Side-chain changes in a minibinder against a Knr4/Smi1-like protein

The starting design was a helical minibinder of 70 residues that laid its first and third helices against an acidic surface of a Knr4/Smi1-like domain-containing protein from Enterobacterales. All structures and outcomes described here were predicted by computation, not measured, and real binding may differ.

Target sequence: MKKEDILEKLNSIEKELNIKLPNFYRKFLSEKIQNEPYIEITGKDQENIYVYNYEYVIERNKTYNIQEVEPNYFLIGQDGDLGYFIYAEKDKESDTIYSLDLGALGSVEMDKEADKEANDIYSLGI

Starting binder sequence: GLTEREVRKRARVRFRKAKSLARALEAAGGDSAELRRQIEEALMSAYEHLSENLPPDVTQNIMYKMLGPP

Here is the predicted structure of the unmutated complex.
């Protein structure tokens, strides 16, 4: 699939969810992920971080009910029970990558409890 | 004492080691008793750590997420 076709699908996600996705995330998906449902990147502490592709990411957000329980965040990947998120609302987004245990969703204040993992998705791995 | 988040983090380290060893075993054609032993040891260590610090239902849920596909 061409880069432009992937960006078109991401534009559709933004419209459907009424959010603005950050530029580095959009670029990463359009350039780094092909037809696989996710790719694995190695984190700085030897994490096995699975970043979802442009289609699977929708299924994962629906499965974890993110838009209901954490509407200002968007789930982009996971390492087992640890979710990786970006902040994305209609007119405010950030390239910063956050993490929170998937079991804590809806039970804690995301803004207080999530850890900052990286300044952008390209900085998440080694 | 450790927080639940720290307990989970330490368990993830052990799971990641087990997965790395499983990839090495596959690359070796599946025929390494030492790699199988090390995988089993890493998984048992992760389970013991979780079960010592977290309730059984939480431990089971984490094991499920760590051993399955994303």
């Amino acid at each position: 699939m061409k880069k432009e076709d992937i960006l078109e699908k991401l534009n559709s996600i933004e419209k459907e969810l009424n959010i603005k996705l950050p530029n580095f995330y959009r670029k990463f998906l359009s350039e780094k992920i092909q037809n696989e449902p996710y790719i694995e990147i190695t984190g700085k502490d030897q994490e096995n971080i699975y970043v979802y592709n442009y289609e699977y990411v929708i299924e994962r957000n629906k499965t974890y009910n993110i838009q209901e329980v954490e509407p200002n965040y968007f789930l982009i990947g996971q390492d087992g029970d640890l979710g990786y998120f970006i902040y994305a609302e209609k007119d405010k987004e950030s390239d910063t990558i956050y993490s929170l245990d998937l079991g804590a969703l809806g039970s804690v204040e995301m803004d207080k409890e999530a850890d900052k993992e990286a300044n952008d998705i390209y900085s998440l791995g080694i | 004492g450790l927080t639940e988040r720290e307990v989970r983090k330490r368990a993830r380290v052990r799971f990641r080691k087990a997965k790395s060893l499983a990839r090495a075993l596959e690359a070796a054609g599946g025929d390494s008793a030492e790699l199988r032993r090390q995988i089993e040891e890493a998984l048992m260590s992760a389970y013991e750590h979780l079960s010592e610090n977290l309730p059984p239902d939480v431990t089971q849920n984490i094991m499920y997420k760590m051993l399955g596909p994303p």

Helix 1 of the binder presented a row of arginines to the target's carboxylates. R5 paired with D101 and D115, R8 with D81, R12 with D81 and D101, R16 with D79, and R23 with E40. From helix 3, I62, K65 and M66 gathered around the target loop containing G80 and D81, while the binder's terminal P70 rested against target Y38, Y50 and Q78. Each mutant was made from, and compared with, the best design up to that point, called the working design.

R12W put tryptophan in place of the helix 1 arginine that bridged target D81 and D101 and lay against L82. The mutant scored far below the starting design and could not be placed on the target with confidence. An indole ring is bulky and uncharged, and probably could not replace a cation between these aspartates.

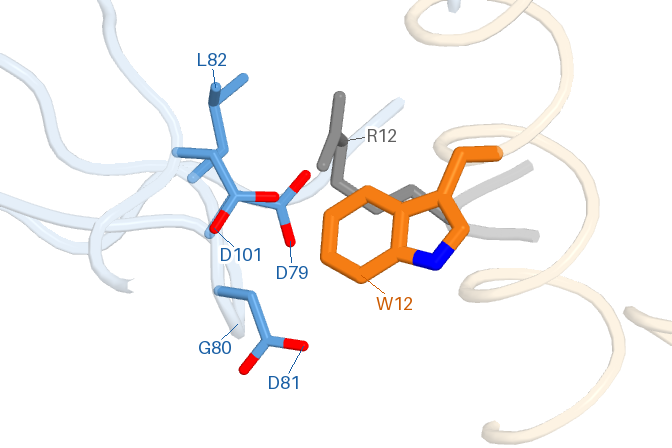
R12W is shown with the old side chain in gray, the new one in orange, and target residues including D81, L82 and D101 in blue. Here and below, any dashes link polar atoms that lie close in one sampled model; some don't hold up in repeat predictions, and the text doesn't count them.

Farther along helix 1, R23K exchanged the arginine paired with target E40 for lysine. This mutant was predicted to bind more tightly and became the working design. K23 kept the salt bridge and added a hydrogen bond to target N48, against which binder K19 now also settled. The shorter cation may have fitted this stretch of the target's strands more closely.

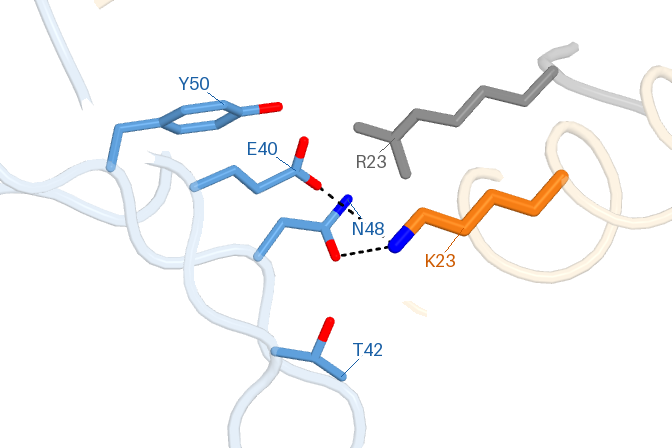
R23K is shown beside target E40, N48 and Y50.

Binder R16 formed a salt bridge with target D79 and ran alongside Q46 and E47. The change R16Q was expected to reduce affinity greatly. Glutamine kept only the contact with E47, and elsewhere binder R5 parted from target D101, as did binder K19 from target N48. A shorter, neutral side chain apparently could not secure this part of the helix.

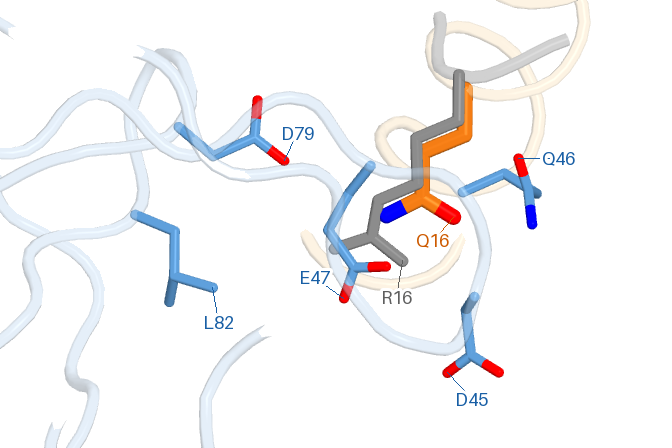
R16Q is shown with target Q46, E47 and D79.

R5M altered the start of helix 1, where arginine paired with target D101 and E113 and donated a hydrogen bond to the E113 backbone. It scored far below the working design. Methionine only grazed target L100, D101 and E113, suggesting that length and flexibility were of little use without the charged, hydrogen-bonding tip.

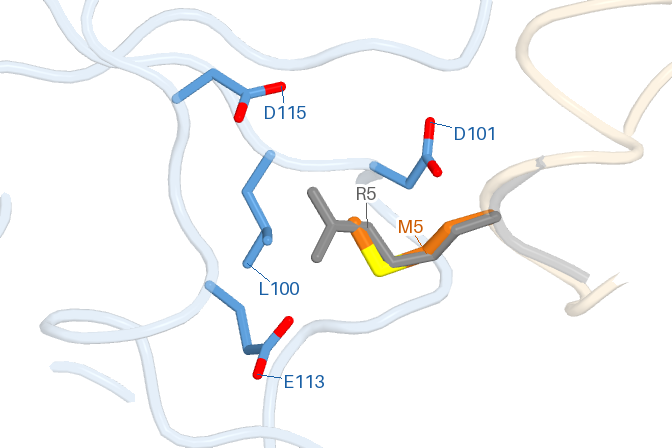
R5M is shown near target L100, D101 and E113.

R12K placed a different cation at the binder position that engaged target D81, D101 and L82. Predicted binding was much weaker, and no reliable arrangement of the complex emerged. Charge alone thus seemed insufficient. The broad guanidinium group of arginine can span neighbouring carboxylates in a way that the compact amine of lysine may not.

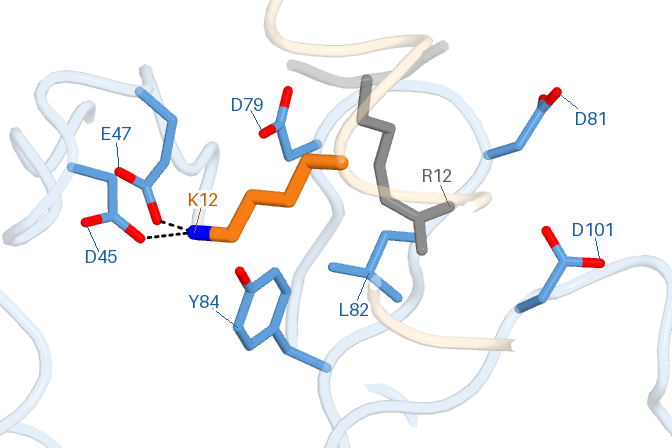
R12K is shown among target D79, D81, L82 and D101.

R12W was then made in the design carrying K23, again replacing the arginine held between target D81 and D101. The mutant scored far below the working design, and its placement was once more uncertain. The lysine farther along the helix evidently did not compensate for losing R12.

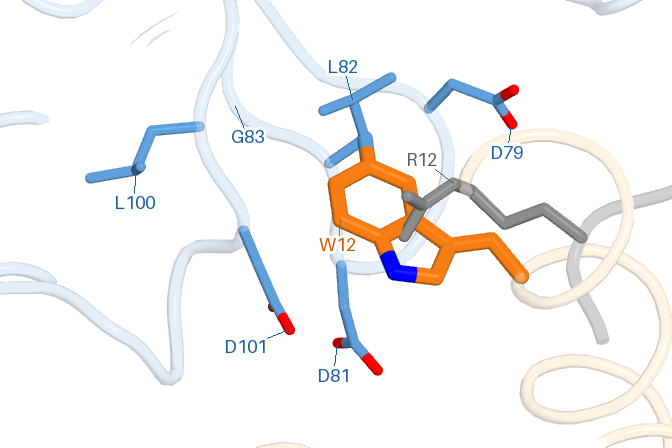
R12W is shown with target D81, L82, L100 and D101.

R8A cut back the helix 1 arginine that paired with target D81 and leaned against D101. Expected affinity was essentially unchanged, and the working design kept R8. Alanine hardly reached either aspartate; binder I62 came into contact with target D81, while binder M66 left target G80. In this setting, the other residues around D81 may have covered for the loss.

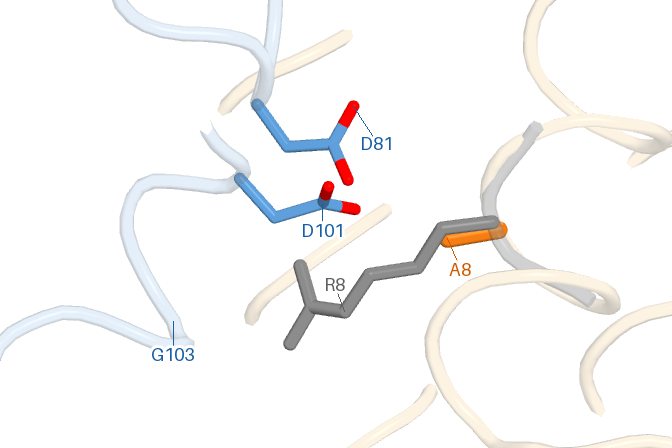
R8A is shown near target D81, D101 and G103.

With R16L, a branched hydrocarbon replaced the binder arginine that met target Q46, E47 and D79. The mutant was predicted to bind far more weakly and yielded no trustworthy complex. Leucine can supply nonpolar contact but cannot pair with D79, a likely reason for the decline.

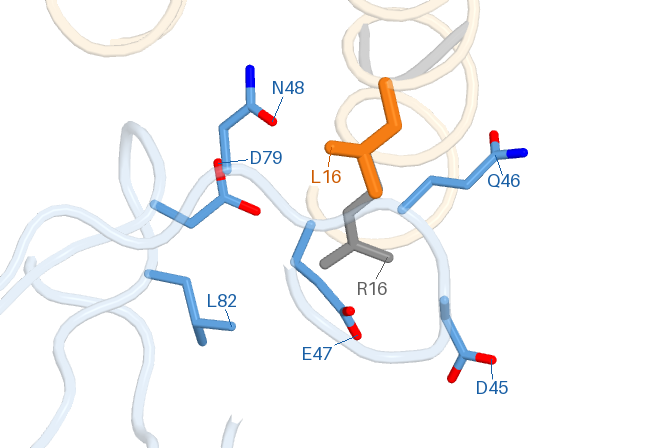
R16L is laid onto the earlier design's pose, beside target Q46, E47 and D79.

R16Y offered an aromatic ring and a hydroxyl to those same target residues in place of arginine. It too scored far below the working design, with its position on the target unresolved. Amide, aliphatic and aromatic replacements had now all fared poorly, which pointed to the salt bridge with D79 as their shared loss.

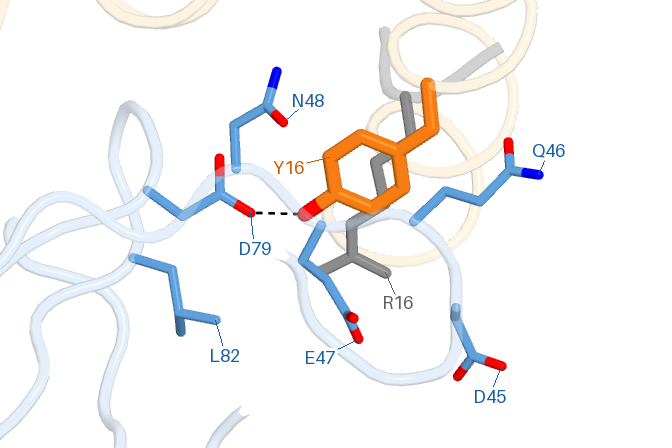
R16Y is shown with target Q46, E47, N48 and D79.

At the binder's C terminus, P70 nestled against target Y38, Y50 and Q78, and its backbone formed a hydrogen bond with Y56. P70I was expected to reduce affinity sharply. Isoleucine touched all of these residues and Y52 as well, but the hydrogen bond was gone. The proline ring may have held the terminus in a geometry that extra nonpolar contact could not make up for.

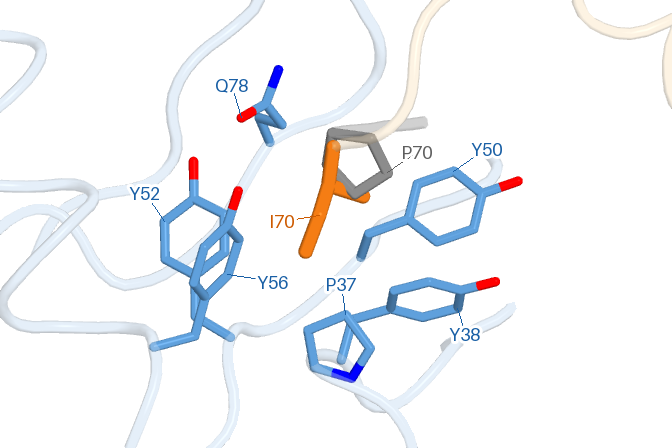
P70I is shown among target Y38, Y50, Y52, Y56 and Q78.

K65Q removed a charge from helix 3, where lysine lay against target Y64, G80, D81 and L102 without forming a salt bridge. The mutant scored above the working design and replaced it. Q65 made a hydrogen bond to Y64 and stayed against G80 and D81. Nearby, binder R8 gained a salt bridge to target D101 as R12 lost its own, and binder I62 met target D81. The amide probably suited the tyrosine hydroxyl better, although the rearranged neighbours may also have contributed.

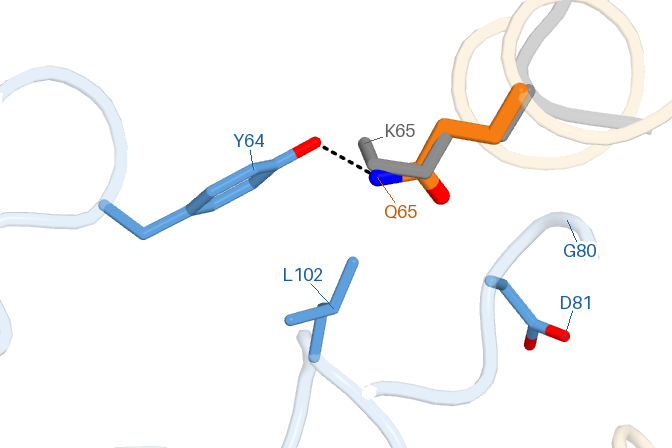
K65Q is shown beside target Y64, G80, D81 and L102.

K19H changed a helix 1 lysine that only brushed target N48 and D79. It scored about level with the working design and was not retained. Histidine formed a hydrogen bond with target E40 and rested on N48, while binder Q65 lost touch with target G80. The gains may have been small or offset by that loss.

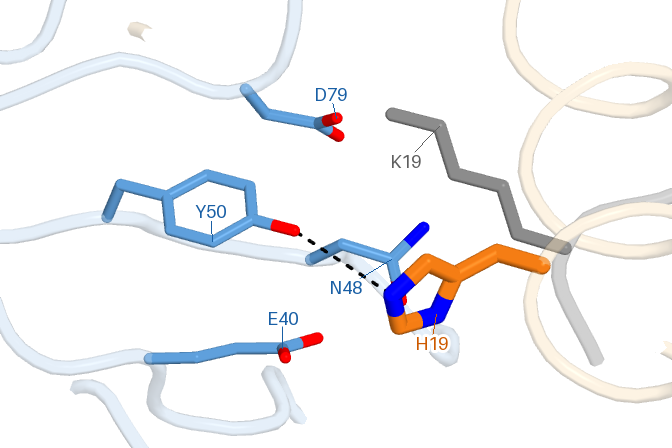
K19H is shown with target E40, N48, Y50 and D79.

Binder M66, on helix 3, sat against target G80 and D81. The change M66H was expected to enhance affinity and was carried forward with K23 and Q65. Histidine preserved the contact with G80 and formed hydrogen bonds to both the backbone and the side chain of D81. It probably satisfied polar groups on this loop that methionine could only cover.

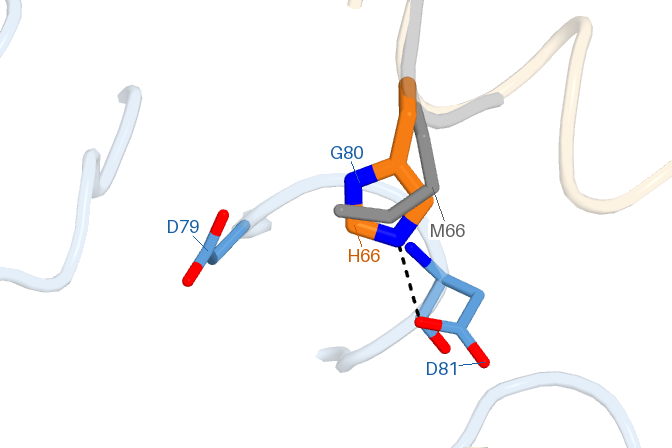
M66H is shown against target D79, G80 and D81.

P70N substituted a small polar residue for the terminal proline lying among target Y38, Y50 and Q78. The mutant was predicted to bind more weakly. Asparagine retained the backbone hydrogen bond to target Y56 and the contact with Q78, but no longer met Y38 or Y50. Taken with P70I, this suggested that proline was favored for providing both aromatic contact and a well-placed backbone.

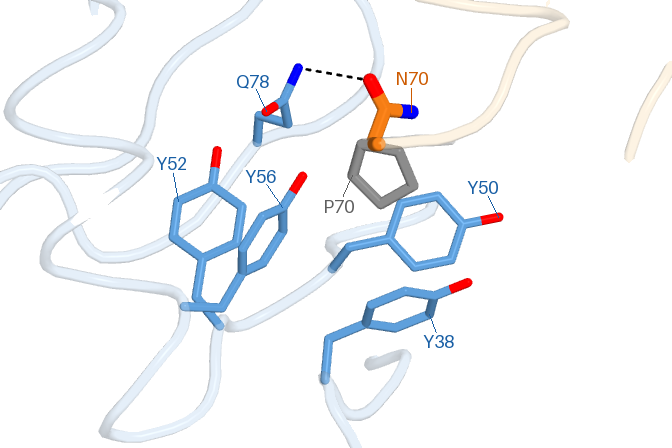
P70N is shown with target Y38, Y50, Y56 and Q78.

K19R replaced a binder lysine that by now lay against target N48 and formed a hydrogen bond with Y50. Predicted affinity stayed about the same, so K19 remained. Arginine reproduced both interactions, and either long cation seemed able to serve here.

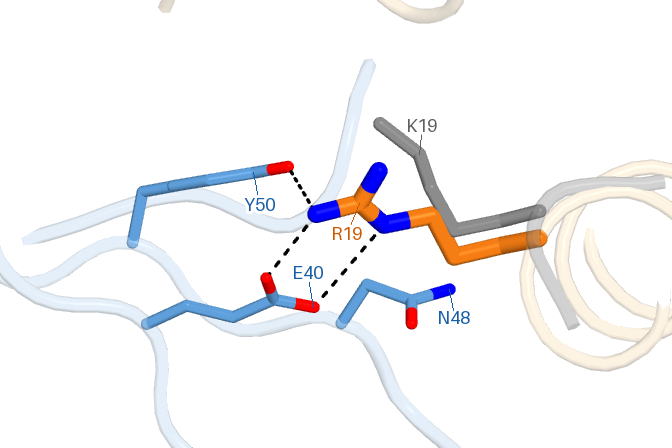
K19R is shown near target E40, N48 and Y50.

A22R introduced arginine at a helix 1 position that had no consistent contact with the target. The mutant scored much like the working design and was not adopted. Arginine found no steady partner either, suggesting that extra positive charge did little unless it reached a target group.

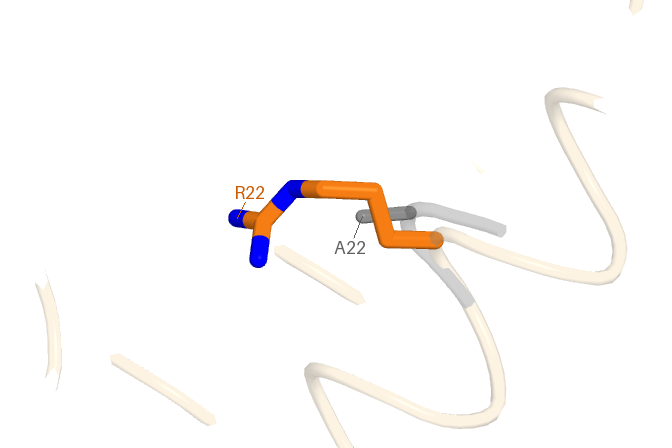
A22R is shown with no target residue close enough to be drawn.

R8A was made again in the design containing Q65 and H66, where R8 formed salt bridges with both target D81 and D101. This time the mutant scored far below the working design and had no dependable placement. Binder R12 had also paired with D101 when the change was previously made, but no longer did so. The interface had plausibly come to depend more on R8, so that a once tolerated change became costly.

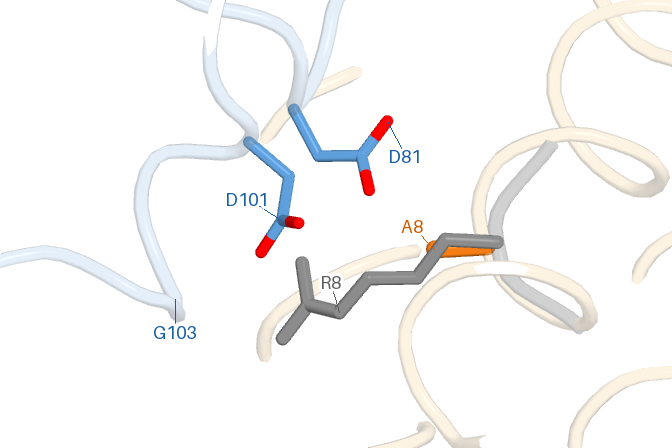
R8A is laid onto the earlier design's pose, near target D81, D101 and G103.

H66K put lysine in place of the binder histidine that touched target G80 and hydrogen-bonded to D81. A large loss of affinity was predicted. K66 stayed by G80 but gave up the bonds to D81 and paired with target D79, while binder R16 lost D79 and Q46 and binder R8 lost D101. New salt bridges from binder K9 to target D115 and from binder R12 to target D101 did not compensate. The lysine may have competed with R16 for its partner.

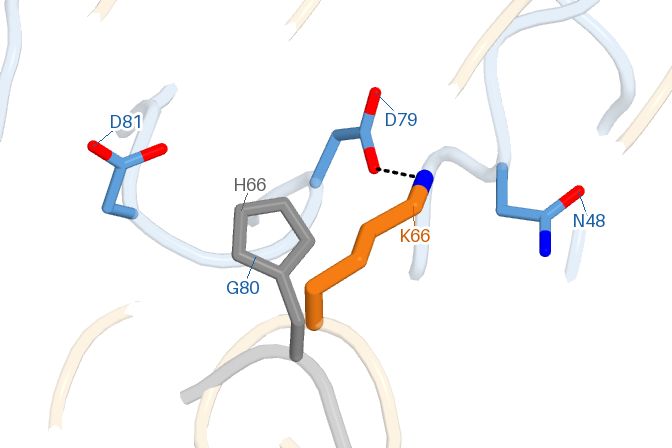
H66K is shown with target N48, D79, G80 and D81.

Q65F exchanged the binder glutamine, which hydrogen-bonded to target Y64 and bordered G80 and D81, for phenylalanine. The mutant scored far below the working design. The ring contacted Y64, G80, D81 and L102 but could not form the hydrogen bond. On helix 1, R5 traded target D101 and E113 for D115, R12 regained D101, and K19 lost its bond to Y50. The bulky ring may therefore have shifted the binder as well as removing a polar contact.

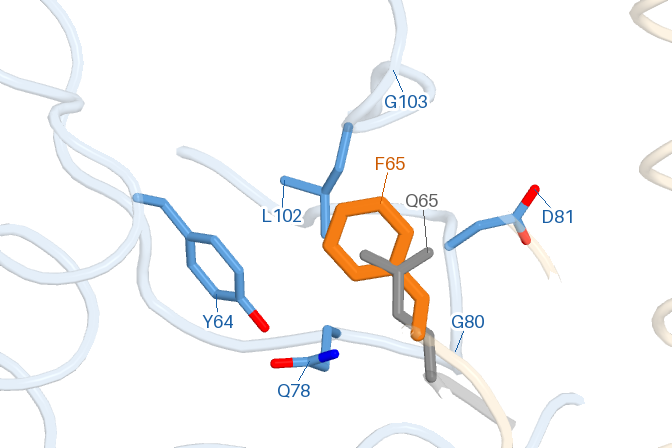
Q65F is shown beside target Y64, G80, D81 and L102.

The best design overall was R23K+K65Q+M66H, which scored far above the starting design and had a confidently predicted interface.

Final binder sequence: GLTEREVRKRARVRFRKAKSLAKALEAAGGDSAELRRQIEEALMSAYEHLSENLPPDVTQNIMYQHLGPP

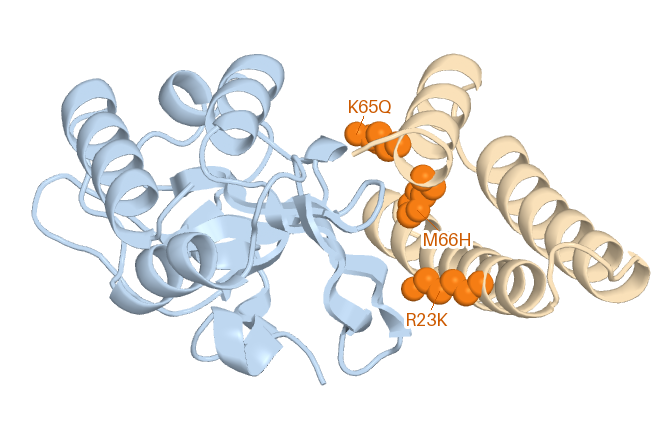
The whole final complex is shown with the target in pale blue, the binder in pale orange, and the side chains that differ from the start as orange spheres.

Taken together, the predictions favored a binder with arginines at positions 5, 8, 12 and 16 of helix 1, facing target D79, D81, D101 and E113. Lysine was preferred at position 23, where it reached both E40 and N48 of the target, whereas positions 19 and 22 tolerated the replacements tried. On helix 3, they favored hydrogen-bonding side chains: glutamine at 65 for target Y64 and histidine at 66 for target D81. Proline at 70 best suited the target's cluster of tyrosines.

The predictions argued against neutral replacements for the central arginines, including R8 once Q65 and H66 were present, and against even lysine at position 12. They also disfavored trading a hydrogen bond for hydrophobic bulk at 65 or 70, and placing a lysine at 66, where it could compete for a target carboxylate that already had a partner.